Student: The binder covers a surface where greasy side chains from loops, strands and short helices lie among charged ones, on a YokE-like PH domain-containing protein from Pseudoleptotrichia goodfellowii.

The target sequence is: MAFKKLDIKGNIEKYFRENGISYDRNYLLLARRKLFWNIWDVYSQIEEELSKACVVLVKKDEVEFFFCPIKMNGFSSMTMKIGEKRFKLNKNEILSFEIKKILIAYKIRIETKDSVEVFFVEGKIFGKNWIDENVEYIKELLK

The starting design, a 63-residue helical minibinder, is: DEDLIIQFQMASPNIIMTAMNITRLMKEGKEDSPKEIRKDLKQLRALIDAAELVADEWIKRNQ

Structure prediction before any mutation:
């Protein structure tokens, strides 16, 4: 079975429509990243990182997170399961929400009283122009 | 810089997956496969250029 590209944008928007969730350009797929030092661990680390992906939906007064595990099926396909777990943070629970453009990606740092979380988002060089558009929309919304 | 190493590691899986998708398109041999293969080859070049950009910055900082 050959690899097929995962339509991330389409899957997220379908989930939002099917669940009556209003959206605009105000969502992103967030991934945690950590260094790996063993090339034999590359596949298993990619699987682990994809299993912990989440969608963030940014609104004026709240931010909602949707757990979004992505499973790799060898090199043949990927599947995406959105929203089995969800949680919200109100604006007053968020101490900071920072989006920084780095060389080929965006680095997102979200601070609450209990934690600091760092995520990475692929930029346009990965062929996903909608991400750049959504980042600009979110930056304006967070002003 | 860990951020540079992380960014290089973001490009590597995308390079592999793009190459595998080109293989899939060749095996399927559909009418639109040649056009999609050209598109993926262009993407592959862009990914290699991105990896080079990150690596060059790391080299610059570590000379």
């Amino acid at each position: 079975m050959a690899f097929k590209k995962l339509d991330i944008k389409g899957n997220i928007e379908k989930y939002f429509r099917e669940n009556g969730i209003s959206y605009d350009r105000n969502y992103l797929l967030l991934a945690r990243r950590k260094l790996f030092w063993n090339i034999w661990d590359v596949y298993s680390q990619i699987e682990e990182e994809l299993s912990k992906a989440c969608v963030v939906l940014v609104k004026k007064d709240e931010v909602e997170f949707f757990f979004c595990p992505i499973k790799m099926n060898g090199f043949s396909s990927m599947t995406m399961k959105i929203g089995e777990k969800r949680f919200k943070l109100n604006k007053n629970e968020i101490l900071s929400f920072e989006i920084k453009k780095i060389l080929i990606a965006y680095k997102i740092r979200i601070e609450t009283k209990d934690s600091v979380e760092v995520f990475f988002v692929e930029g346009k060089i990965f062929g996903k122009n909608w991400i750049d558009e959504n980042v600009e929309y979110i930056k304006e919304l967070l002003k | 810089d860990e951020d540079l190493i992380i960014q290089f590691q973001m490009a590597s899986p995308n390079i592999i997956m793009t190459a595998m998708n080109i293989t899939r398109l060749m095996k399927e041999g559909k009418e639109d496969s040649p056009k999609e293969i050209r598109k993926d080859l262009k993407q592959l070049r862009a990914l290699i250029d991105a990896a080079e950009l990150v690596a060059d910055e790391w080299i610059k900082r570590n000379q």

Tutor: Everything said here about structures and binding comes from computation, not measurement. Each design's swaps are made in the running best binder, initially this one.

Student: Does Q9→K + D40→L improve predicted binding?

Tutor: No, it is on a par. Binder Q9 lies against target L35 and F36, hydrogen-bonding to the F36 backbone. Lysine instead meets target W37, bonds to the K34 backbone and forms a salt bridge with E49, perhaps an even trade. Position 40 makes no lasting contact either way. Neither swap is kept.

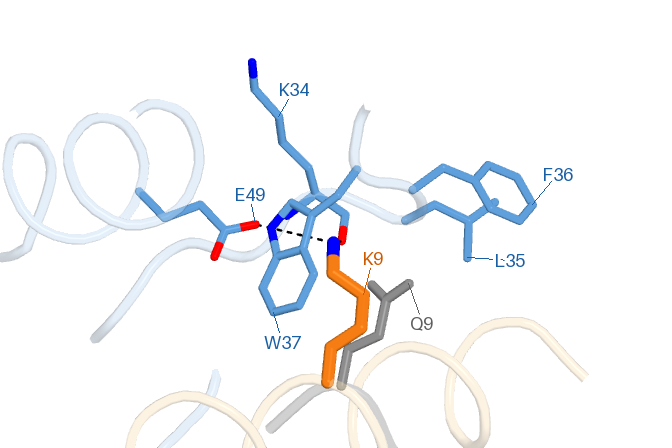
Q9→K beside target K34, L35, F36, W37 and E49, with the old side chain gray, the new orange and target residues blue. Here and below, any dashes link polar atoms that lie close in one sampled model; the description keeps to bonds found in a majority of the models.

Student: Judge L4→Q + I16→L + D40→E: does predicted binding drop?

Tutor: Yes, it drops, and the binder cannot be placed reliably. Its L4 only grazes target L103, and its I16 and D40 have no regular partners, so the contacts don't explain the loss.

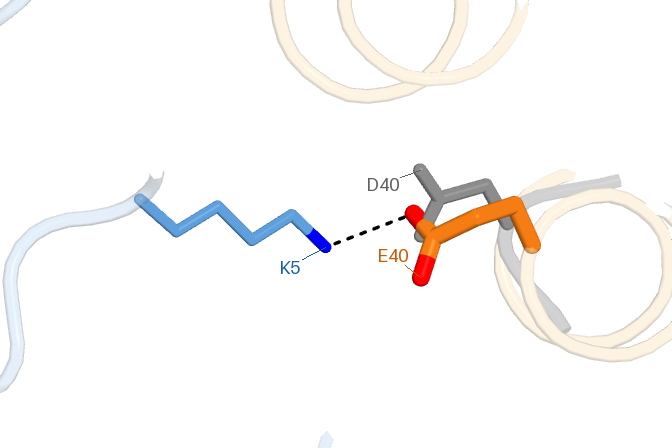
D40→E near target K5.

Student: What's the predicted verdict on P13→G?

Tutor: Favorable: stronger binding is predicted, and this becomes the running best. Glycine gives up proline's contact with target I46, but binder Q9 gains a hydrogen bond to the target K34 backbone and binder M17 reaches target M78. Removing a rigid ring may let the first helix settle better.

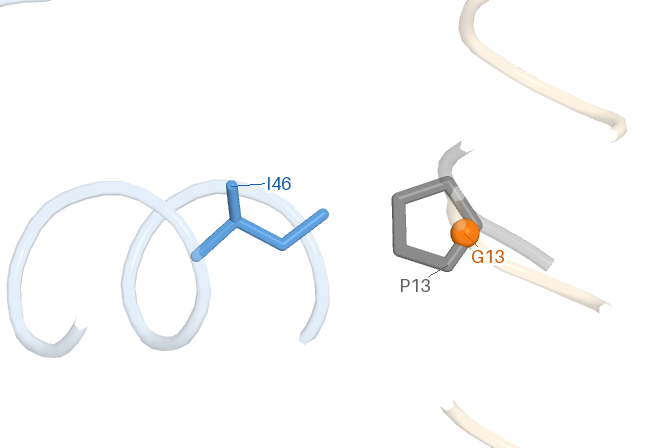
P13→G near target I46.

Student: Is D3→M + V54→W expected to bind less well than the running best?

Tutor: Yes, far weaker binding is predicted, with no trustworthy pose. Methionine cannot keep binder D3's salt bridge to target K107, and tryptophan may be too bulky where binder V54 meets target I104. Either could be responsible.

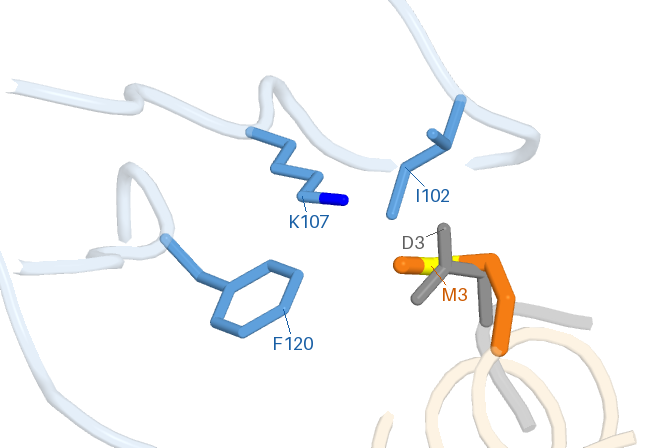
D3→M near target I102, K107 and F120.

Student: Is E2→S a predicted upgrade or downgrade?

Tutor: Neither; a sideways move, not kept. Both side chains touch target L35, suggesting the charge is dispensable. Binder Q9 loses its bond to target K34.

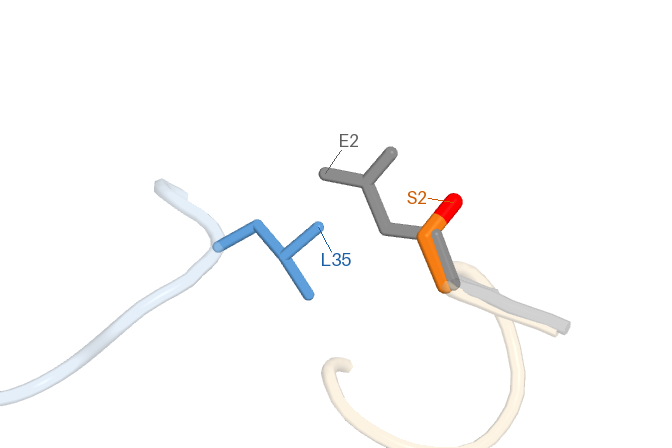
E2→S beside target L35.

Student: Were the binder to carry I5→M, how would it fare?

Tutor: It is predicted to match the running best, which stays. Methionine keeps isoleucine's greasy contact with target L35 and extends to W37, while binder Q9 again lets go of target K34.

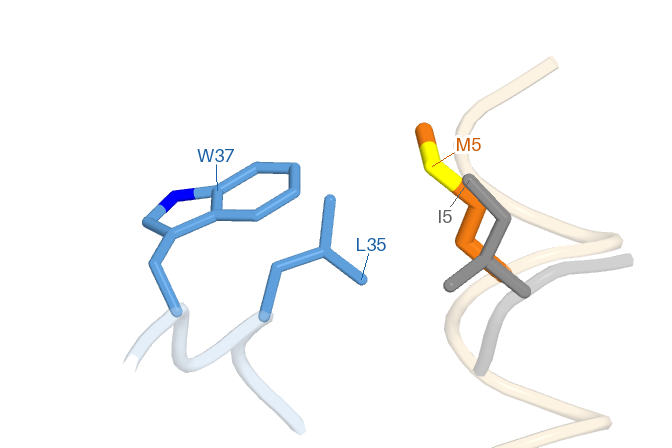
I5→M beside target L35 and W37.

Student: Does E57→Y improve predicted binding?

Tutor: No, it is on a par, so glutamate stays. Both rest against target L103, and the ring finds no new partner. Binder R24 also loses touch with target K4.

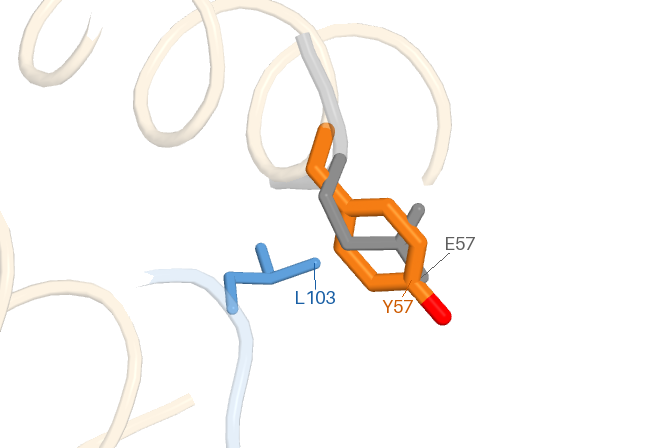
E57→Y beside target L103.

Student: Judge E2→T + Q7→R: does predicted binding drop?

Tutor: Yes, steeply, and the pose becomes uncertain. Binder Q7 nestles against target I102 and I104 and hydrogen-bonds to the backbone of L103 and I104, a fit that long, charged arginine may not reproduce. Since position 2, beside target L35, tolerates serine, arginine is the likelier cause, though it isn't tested alone.

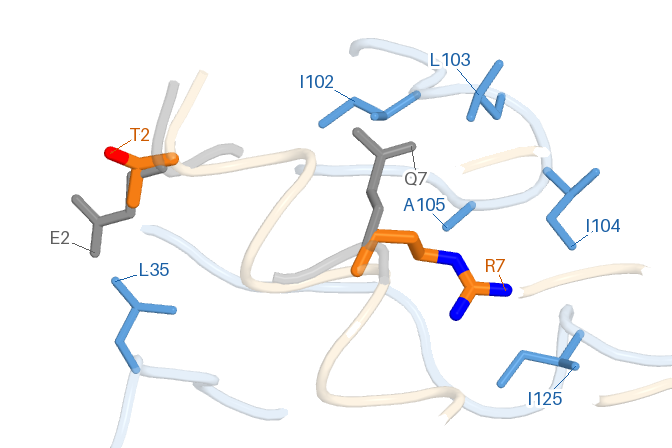
Q7→R and E2→T near target L35, I102, L103, I104 and I125.

Student: What's the predicted verdict on I6→K + R24→Y?

Tutor: Unfavorable: weaker binding is predicted. Lysine keeps binder I6's contacts with target R33 and F120 but loses L35, and brings positive charge near R33. Tyrosine keeps binder R24's contacts with target A2, F3 and K4 but loses its hydrogen bond to the F3 backbone. New backbone bonds from binder M20 and N21 to target F3 apparently don't compensate.

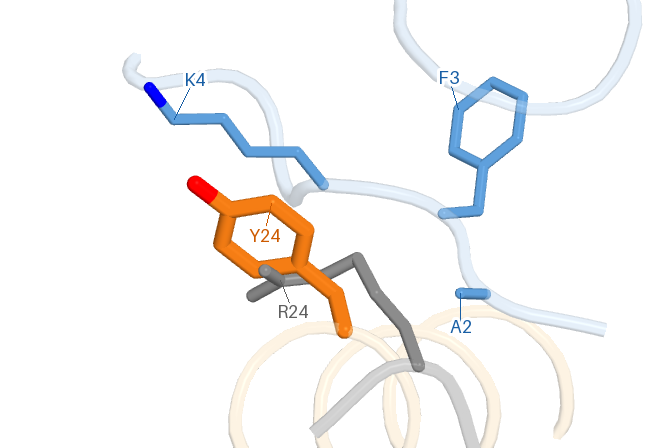
R24→Y beside target A2, F3 and K4.

Student: Is D3→Y + L47→E predicted to bind less well?

Tutor: Yes, weaker binding is expected. Tyrosine touches target K107 and F120 but forfeits the salt bridge. Glutamate abandons leucine's contact with target F126, and binder M10 and N14 slip away from target E122. Losing the charge pair or the greasy cover could each be costly.

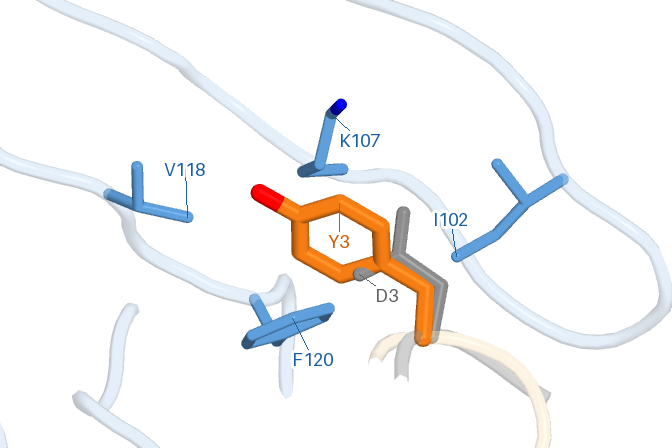
D3→Y near target I102, K107, V118 and F120.

Student: Is Q43→Y + L47→V a predicted upgrade or downgrade?

Tutor: An upgrade, and both are carried forward. Binder Q43 only brushes target I125, F126 and G127, whereas tyrosine settles against F126, and valine retains leucine's contact with that ring. Aromatic packing plausibly helps, though the swaps aren't separated.

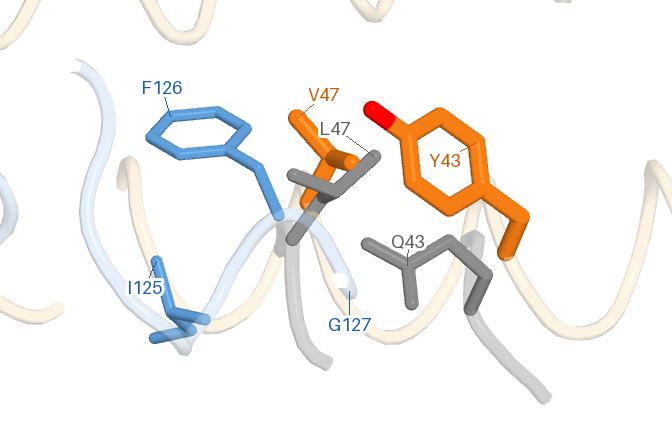
Q43→Y and L47→V near target I125, F126 and G127.

Student: How would a binder carrying D3→E + R24→E fare?

Tutor: It is expected to match the running best, which stays. Binder E3 preserves the salt bridge with target K107. Binder E24 gives up arginine's contacts with target F3 and S76 and just skims F75, suggesting those contacts matter little.

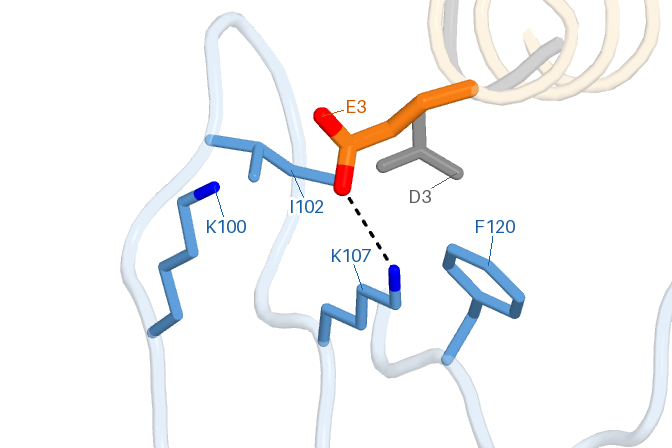
D3→E near target K100, I102, K107 and F120.

Student: Does M10→Q + K30→A improve predicted binding?

Tutor: No, it declines. Binder M10 fits among target R33, A105 and E122, while the more polar glutamine keeps only R33. Binder K30, in a loop, hardly reaches target A2 and alanine contacts nothing, so position 10 is the likelier cause.

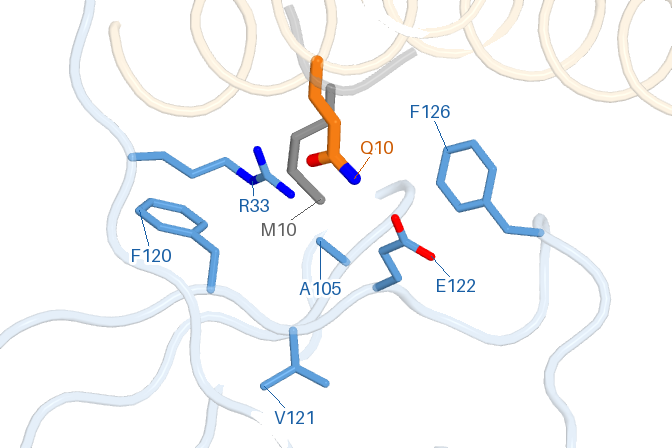
M10→Q near target R33, A105, F120, E122 and F126.

Student: Judge M10→W + Y43→I: does predicted binding drop?

Tutor: Yes, sharply. Tryptophan keeps target R33, reaches I104 and hydrogen-bonds to E122, but loses A105. Binder I43 touches target K4 instead of F126. A poorly fitting ring at 10, a missing ring at 43, or both may explain it.

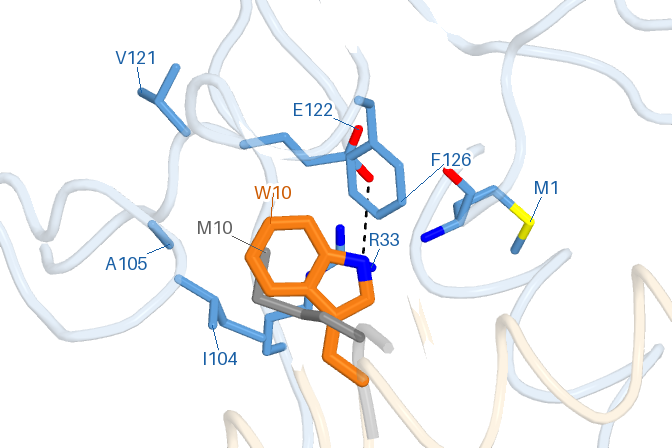
M10→W near target R33, I104, A105, E122 and F126.

Student: What's the predicted verdict on N14→R + A50→G?

Tutor: Favorable: stronger binding is predicted, and both are kept. Arginine replaces asparagine's hydrogen bond to target E122 with a salt bridge, keeps F126 and adds F3. Glycine loosens alanine's contact with target I104 and I125, while binder M10 regains target F126 and binder V54 reaches target L103. The charge pair is an appealing explanation, but the extra room may contribute.

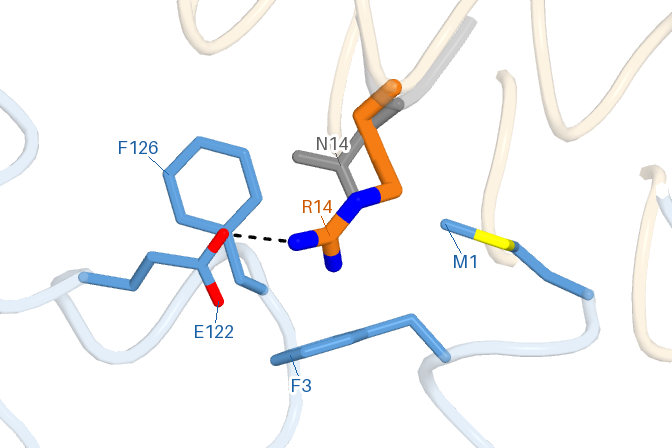
N14→R near target M1, F3, E122 and F126.

Student: Is E2→K + K39→E + V47→L expected to bind less well?

Tutor: No; better binding is predicted, and all three are carried forward. Binder position 2 still touches target L35, position 47 still touches target F126, and position 39 stays out of contact. Elsewhere, binder Q7, M17 and D40 gain target L103, I46 and M1 respectively, while binder I6 and Q9 loosen slightly. The contacts single out no swap.

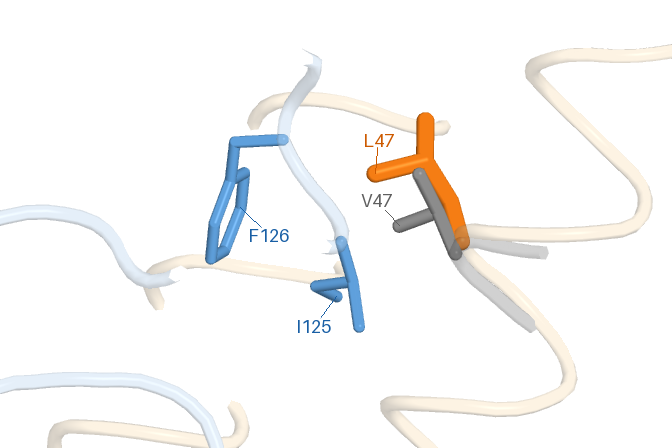
V47→L near target I125 and F126.

Student: Is M17→Y a predicted upgrade or downgrade?

Tutor: A downgrade. Binder M17 lies among target Y43, I46, M72 and F75. Tyrosine keeps M72 and F75 but trades the others for A2 and M78. A flexible chain probably suits this greasy hollow better than a rigid ring.

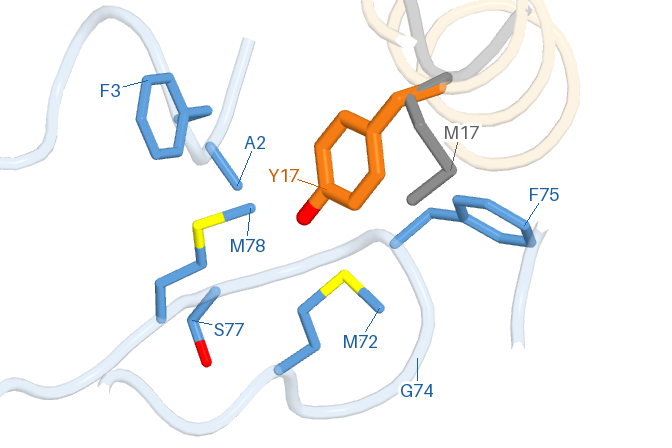
M17→Y near target A2, F3, M72, F75 and M78.

Student: How would a binder carrying N21→D + E36→Y + Y43→I fare?

Tutor: It is predicted to do far worse. Position 21 leaves target F75 for M1, and position 36 loses its salt bridge with target K5. Binder I43 keeps target M1 and K4 but loses tyrosine's contact and backbone hydrogen bond with F126. Both designs with isoleucine here fall steeply, though each includes other swaps.

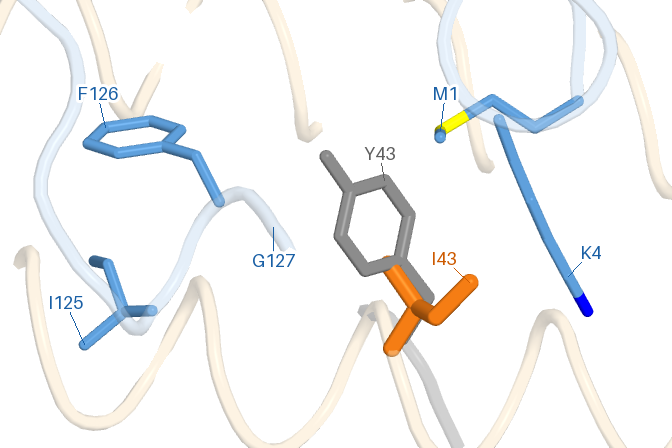
Y43→I near target M1, K4, I125, F126 and G127.

Student: Which design is best overall?

Tutor: The one with E2→K + P13→G + N14→R + K39→E + Q43→Y + A50→G, with position 47 back to leucine. It is predicted to bind far better than the start, with a confidently modelled interface.

Its sequence is: DKDLIIQFQMASGRIIMTAMNITRLMKEGKEDSPKEIREDLKYLRALIDGAELVADEWIKRNQ

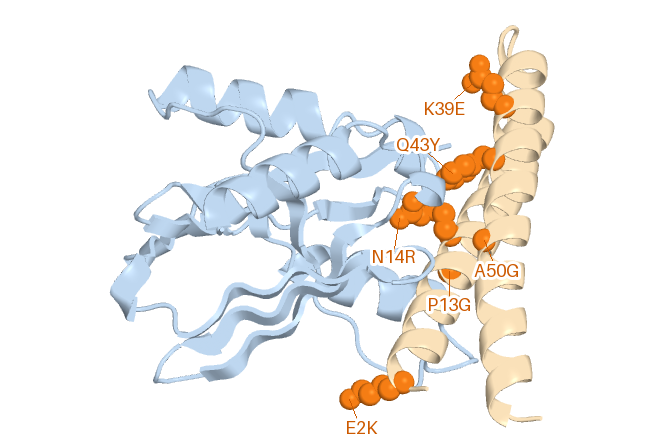
The final complex, with the target pale blue, the binder pale orange and side chains that differ from the start as orange spheres.

Student: So what does this target want from a binder?

Tutor: The predictions favor surrounding target F126 with binder Y43, R14, M10 and leucine or valine at 47. They favor an acid at binder position 3 facing target K107, and arginine at 14 facing target E122. Along the first helix, they favor greasy I6 by target L35 and F120, Q7 bonding to the backbone of target L103 and I104, glycine over proline at 13, and flexible methionines at 10 and 17. Binder positions 2, 5, 9 and 57 look more forgiving.

They disfavor tyrosine at binder position 17. Less certainly, because these swaps come in groups, they argue against removing the acid at 3 or the ring at 43, placing charges at 6, 7 or 47, using glutamine at 10, and putting tryptophan at 10 or 54.